Scientist: What surface of the target does this binder cover?

Colleague: Mostly an exposed strand edge and the sheet beside it, plus a loop near the C-terminus. The target is the preprotein translocase subunit SecB from Flavobacteriaceae. Every structure and binding outcome here is a prediction, with no measurement behind it.

Scientist: The target sequence is MKKSDISIEIFNAKALSFQVNNDNVFEGDLKFENINIALNSEFQIDEKNSAVGVKIDLTVILKENEKDLFGLSSFFEFGVYDLKDVLIKKDKNNILDSKFARKLLNIAIGGSRGMLSVYLSSTQYKGFTLPIANIPDDFFED

The starting minibinder, our first baseline, is SELDRYAKLGFKALGSILILSANIDDLTEEKIWRIIKKRKNLTEEEKKEAYKITVKQLKKIKEN

Here is the predicted structure of the unmutated complex.
């Protein structure tokens, strides 16, 4: 079985927290050219349950003053059939294959994009959509 | 929380930070550090590692 053909199921997808900074009145539409987006991801492997957890911490930062505008923390649990086929033994630890980790990250970012759009709909930032991220092919490689 | 439950049940595989910017030329190593330093969910060691990885990716993108 090829690693790209590994079956994945989403067992859970949830927002952990959402915060918005209401101290600044922002006029007009928020554009990608005016912001930086910090996205932290954390992967956790549960071999016993053939599952991988992915936590996303996303923050949108205004370039002008470097203040955080809003942020979302989310969590995704993936059931991974044949999980051992995408684990690599490294320094006596099991880690995810880099291409597979990038695949899960892309799915989790997509889910976070949807969650964020809903949370923002009642804020001054309504209409902002997280842009499509091009994660480098070697992002998780040593 | 749910994250704490998973931390007890498995290995931490990989943590990373990705900074997205529409104009990479405006993004400097100093600005990257200021962004990472303010992330409350990272330890100081995690911030230093995230900075190292992010600066490496920035240099690669700029093709210096």
């Amino acid at each position: 079985m090829k690693k790209s053909d590994i079956s994945i199921e989403i067992f859970n997808a949830k927002a952990l927290s959402f915060q918005v900074n209401n101290d600044n009145v922002f006029e007009g539409d928020l554009k990608f050219e005016n912001i930086n987006i910090a996205l932290n991801s954390e992967f956790q492997i549960d071999e016993k349950n053939s599952a991988v957890g992915v936590k996303i911490d996303l923050t949108v930062i205004l370039k002008e003053n470097e203040k955080d505008l809003f942020g979302l923390s989310s969590f995704f649990e993936f059931g991974v059939y044949d999980l051992k086929d995408v684990l690599i033994k490294k320094d006596k630890n099991n880690i995810l294959d880099s291409k597979f980790a990038r695949k899960l990250l892309n799915i989790a970012i997509g889910g976070s994009r949807g969650m964020l759009s809903v949370y923002l709909s009642s804020t001054q930032y309504k209409g902002f959509t997280l842009p499509i991220a091009n994660i480098p092919d070697d992002f998780f490689e040593d | 929380s749910e994250l704490d439950r998973y931390a007890k049940l498995g290995f931490k595989a990989l943590g990373s930070i990705l900074i997205l910017s529409a104009n990479i030329d405006d993004l400097t190593e100093e600005k990257i550090w200021r962004i990472i330093k303010k992330r409350k969910n990272l330890t100081e060691e995690e911030k230093k590692e995230a900075y190292k990885i992010t600066v490496k990716q920035l240099k690669k993108i700029k093709e210096n």

Does A22E weaken or strengthen binding?

Colleague: Neither; predicted binding is steady, so Ala22 stays. This binder loop residue rests against the target's Phe32 and Glu33, and glutamate keeps both contacts.

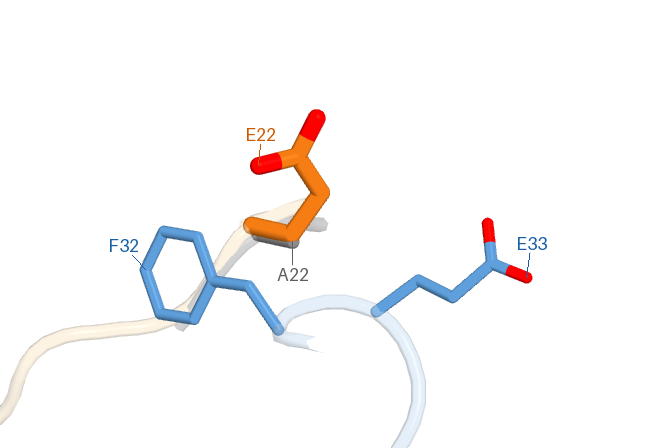
A22E beside the target's Phe32 and Glu33, with the old side chain gray, the new one orange and target residues blue. Dashes in these pictures mark polar contacts in a single prediction; the text counts only contacts that most of the models share.

Scientist: What does S16G do to complex formation?

Colleague: It is predicted to favour it, and joins the baseline. In the binder's strand, Ser16 hydrogen-bonds to the target's Ser41 and leans on Phe139, whereas glycine only grazes that area. Binder Leu3 and Ile17 gain packing on target Phe75 and Asn40, so removing the side chain may let the binder settle differently.

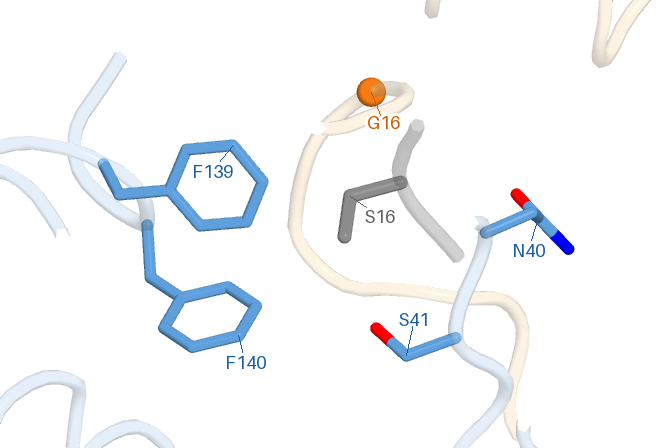
S16G with the target's Asn40, Ser41, Phe139 and Phe140.

Scientist: True or false: F11Y would outperform the baseline.

Colleague: True, by prediction, and it is kept. Phe11, early in the binder's strand, hardly reaches the target, while tyrosine packs against target Asn93 and Ile95. A ring with a polar tip plausibly suits this partly polar patch.

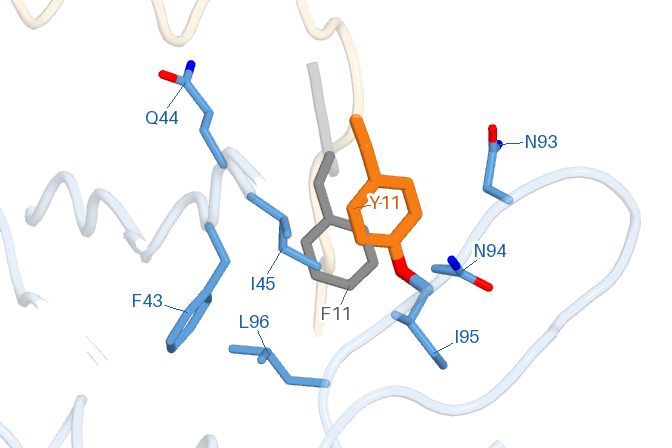
F11Y with the target's Ile45, Asn93, Asn94 and Ile95.

Scientist: Is the L9N variant tighter or looser than the baseline?

Colleague: Neither; modelled affinity matches, and the edit is set aside. Leu9, in the binder's first helix, packs on target Ile45, which asparagine merely brushes. New contacts elsewhere, including a backbone bond from binder Ala13 to target Phe43, may compensate.

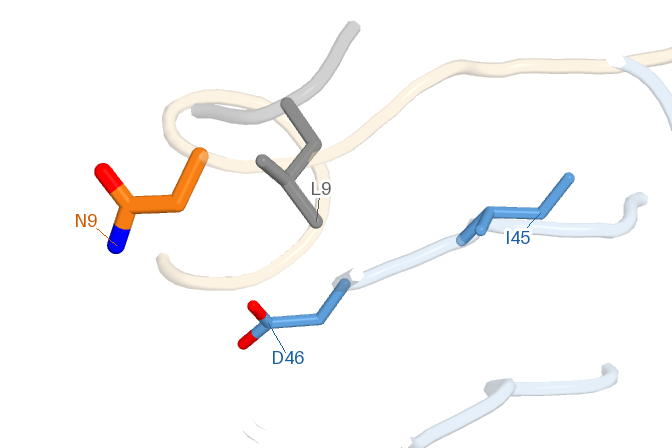
L9N near the target's Ile45 and Asp46.

Scientist: Where does A22P belong: stronger binder, weaker binder or no change?

Colleague: Weaker binder, as computed, so it is dropped. Proline still touches the target's Phe32 and Glu33. Since glutamate is tolerated here, I suspect proline's restricted backbone suits the loop poorly.

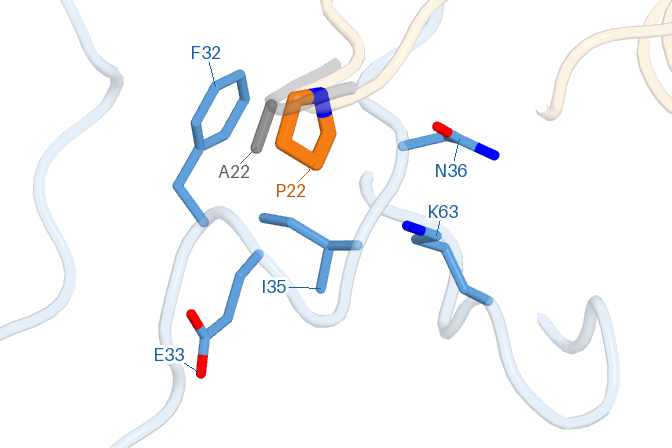
A22P with the target's Phe32, Glu33 and Asn36.

Scientist: Does I17L strengthen binding or weaken it?

Colleague: It greatly weakens predicted binding and is rejected. Both side chains in the binder's strand contact target Ala38, Leu39 and Asn40. Farther away, binder Tyr6 loses its packing on target Val52 and Gly53. The binder may shift, but the local contacts don't explain so large a loss.

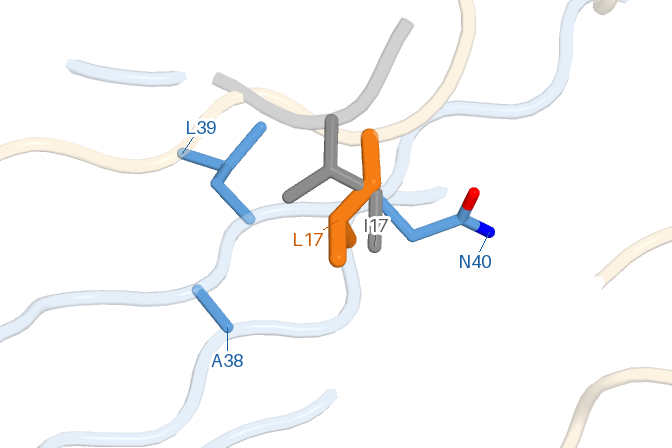
I17L against the target's Ala38, Leu39 and Asn40.

Scientist: How does L9N/G15F/N41Y affect complex formation?

Colleague: The predictions favour it, and all three edits enter the baseline. Binder Asn9 gives up leucine's packing on target Ile45. Phe15, in the binder's strand, packs on target Asn40, where glycine had no side chain to offer. Binder loop residue 41 trades its hydrogen bond to target Asp57 for one to Thr59, and packs on Asn40 and Asp57. Binder Tyr11 also gains hydrogen bonds to the target's Ile45 backbone and Glu47. The rings may cover the sheet better, but no single edit can take the credit.

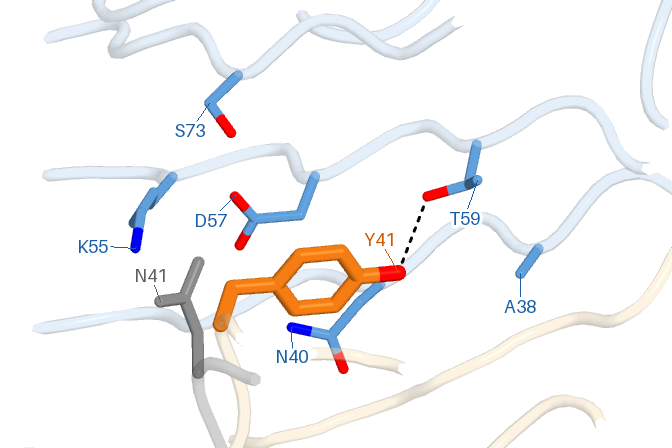
N41Y with the target's Asn40, Asp57 and Thr59.

Scientist: True or false: L3I would beat the baseline.

Colleague: False; the two are predicted to tie, so Leu3 remains. Either hydrophobic side chain, in the binder's first helix, lies against target Leu16 and Phe75. The branching seems to matter little.

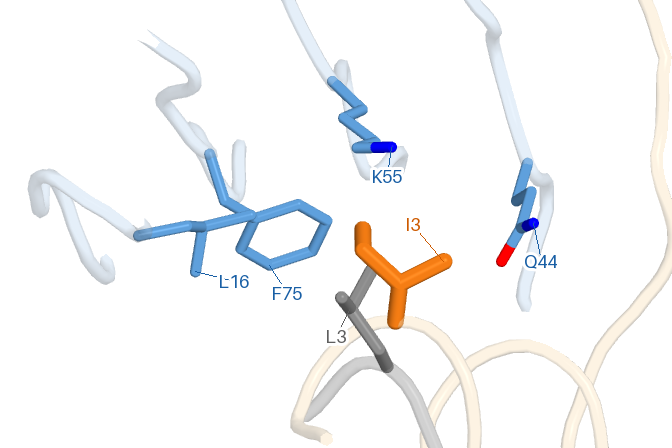
L3I beside the target's Leu16 and Phe75.

Scientist: On the present baseline, is I17L tighter or looser?

Colleague: Neither; expected affinity is level, and Ile17 stays. Both residues now pack only on target Asn40. The earlier penalty therefore seems to depend on context, perhaps because the intervening edits help hold the strand in place.

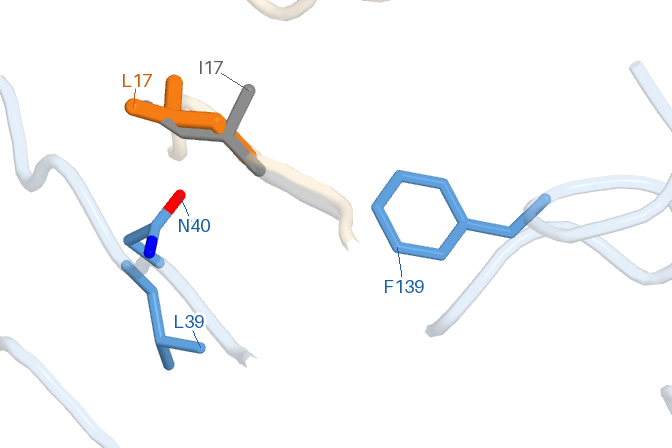
I17L with the target's Leu39, Asn40 and Phe139.

Scientist: How would you sort Y6F: stronger, weaker or no change?

Colleague: No predicted change, so Tyr6 is retained. From the binder's first helix, it hydrogen-bonds to target Glu77 and the Gly53 backbone. Phenylalanine loses those bonds but keeps most of the packing, including target Gln44, Val52 and Phe75. The ring appears to matter more than its hydroxyl.

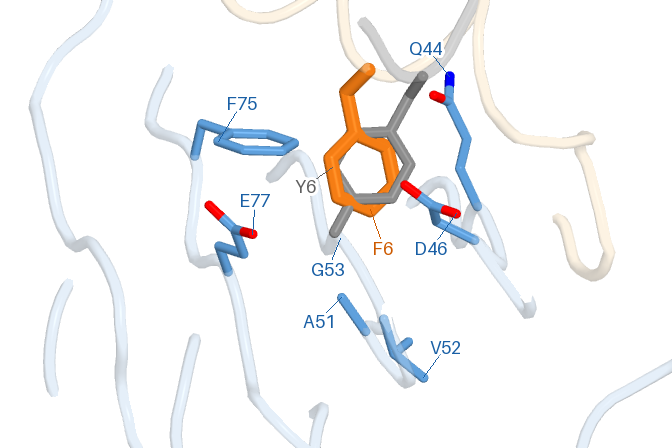
Y6F among the target's Gln44, Val52, Gly53, Phe75 and Glu77.

Scientist: Does L20I/S21Y/I35R weaken or strengthen binding?

Colleague: It weakens predicted binding sharply and is discarded. In the baseline, binder Leu20 ends the strand, pairing with target Ile37 and packing on Phe32 and Ala133. Binder Ser21 hydrogen-bonds to target Asn36 and Lys63, and binder Ile35, in the second helix, rests on that Asn36. The variant cannot be placed reliably, so its contacts are unknown. Crowding is plausible, but I can't single out an edit.

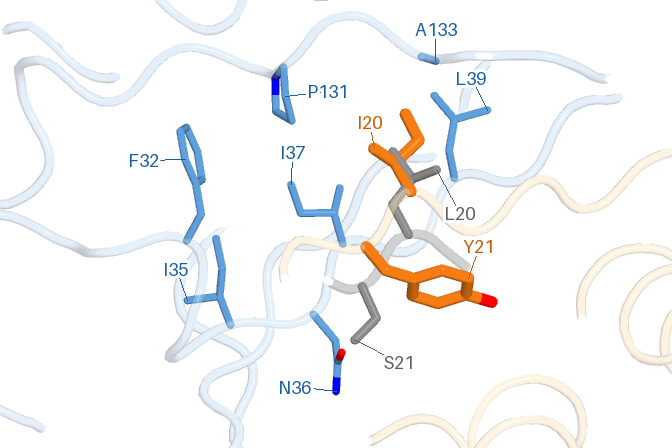
L20I and S21Y with the target's Phe32, Asn36, Ile37 and Ala133.

Scientist: What would Y41D do to complex formation?

Colleague: It is predicted to disfavour it, so Tyr41 stays. Aspartate hydrogen-bonds to target Asn40, but loses the ring's packing and the bond to Thr59. It also brings a negative charge close to target Asp57, a likely source of repulsion.

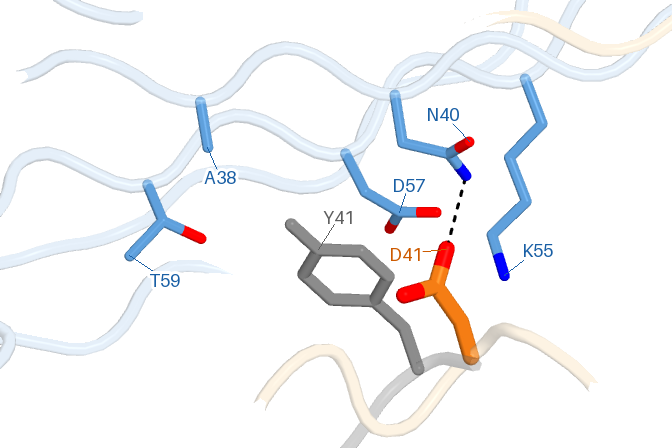
Y41D near the target's Asn40, Asp57 and Thr59.

Scientist: True or false: K60G would outperform the baseline.

Colleague: False; the computed result is a tie, and Lys60 is kept. Glycine removes a salt bridge from the binder's third helix to target Asp138. Meanwhile binder Phe15 and Ile17 gain backbone bonds to target Glu141 and Phe139, which may offset the loss.

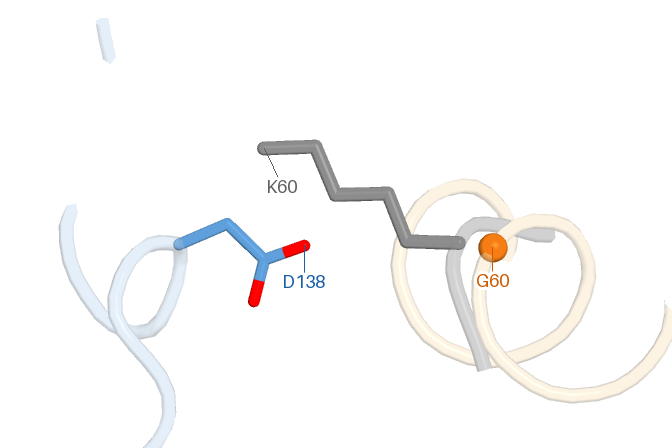
K60G beside the target's Asp138.

Scientist: Relative to the baseline, is T54V tighter or looser?

Colleague: Tighter in the prediction, and it is carried forward. Neither residue, in the binder's third helix, makes lasting contact with the target. Swapping a hydroxyl for a methyl may steady the binder's own fold. Binder Leu18 gains packing on target Ile135, and the backbone bonds to Glu141 and Phe139 appear. Those bonds also accompany K60G without a gain, so the explanation is uncertain.

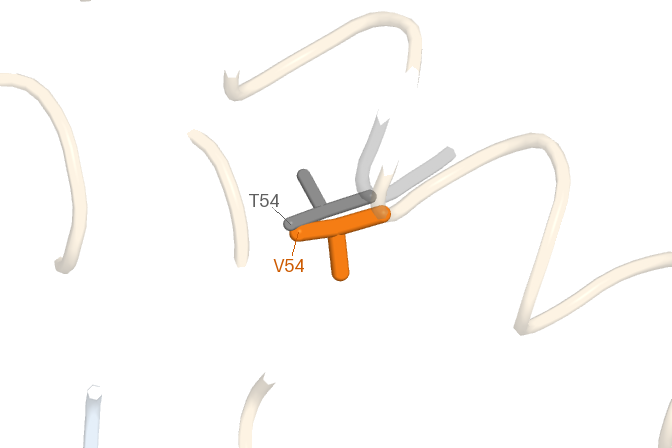
T54V, with no target residue close enough to be drawn.

Scientist: Which bin takes Y41N: stronger, weaker or no change?

Colleague: No change, as modelled, so the baseline keeps Tyr41. Asparagine gives up the contacts with target Asn40 and Thr59 but restores the hydrogen bond to Asp57. The ring thus looks dispensable here, which points to charge as the trouble with aspartate.

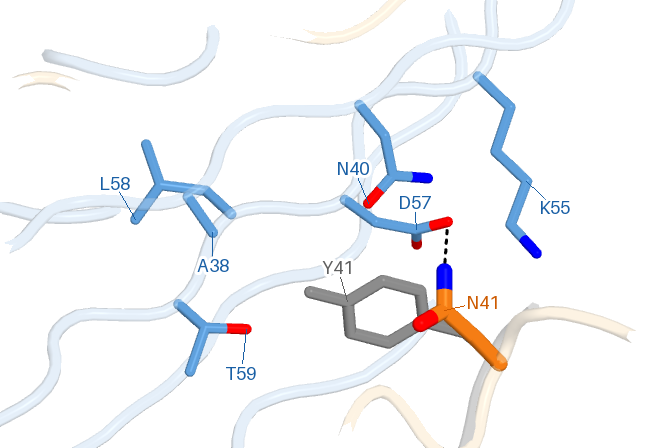
Y41N with the target's Asn40, Asp57 and Thr59.

Scientist: Does E49D strengthen or weaken binding?

Colleague: Neither; predicted binding holds, and Glu49 remains. This residue in the binder's third helix lies against target Glu141. The shorter aspartate loses that packing but still leaves two negative charges close together.

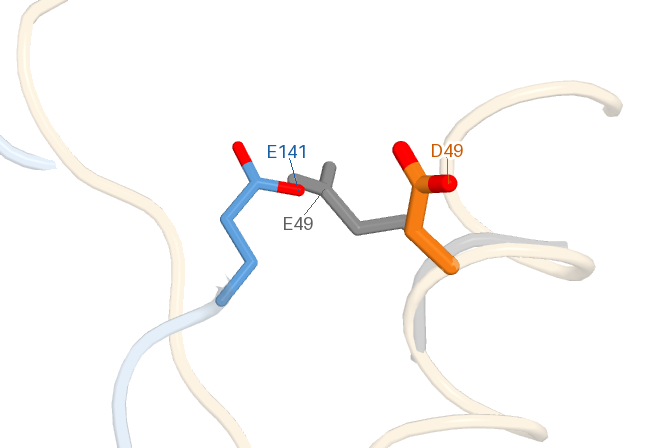
E49D beside the target's Glu141.

Scientist: Which design comes out best overall?

Colleague: The one carrying L9N/F11Y/G15F/S16G/N41Y/T54V. It is predicted to bind far better than the start, with a confidently modelled interface. Its sequence is SELDRYAKNGYKALFGILILSANIDDLTEEKIWRIIKKRKYLTEEEKKEAYKIVVKQLKKIKEN

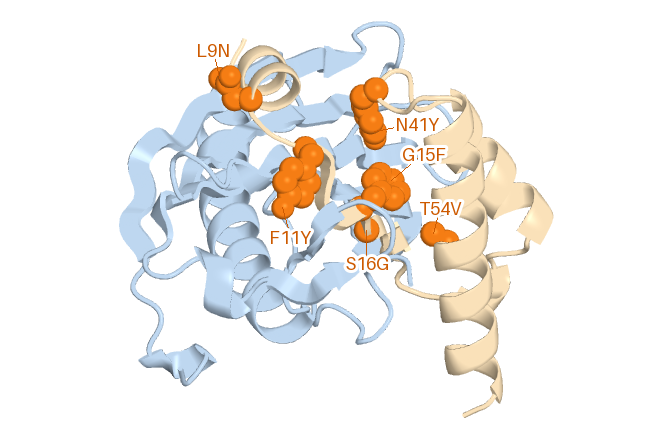
The whole final complex, with the target pale blue, the binder pale orange and the side chains that differ from the start as orange spheres.

Scientist: So what does this target want from a binder?

Colleague: The predictions favour a strand, binder residues 11 to 20, that pairs with the target's edge from Ile37 to Ile45 and also bonds to the backbone of target Phe139 and Glu141. Along that strand they prefer tyrosine at 11 and glycine at 16, while Leu14, Leu18 and Leu20 supply hydrophobic packing.

Around the strand, the favoured design has a hydrophobic residue at binder position 3 and an aromatic ring at 6, both against target Phe75. It has a neutral hydrogen-bonding side chain at 41 and valine at 54, away from the interface.

The predictions argue against proline at binder position 22, aspartate at 41 beside target Asp57, and the combination L20I/S21Y/I35R. Isoleucine is the safer choice at 17, where leucine is tolerated in one setting and very costly in another.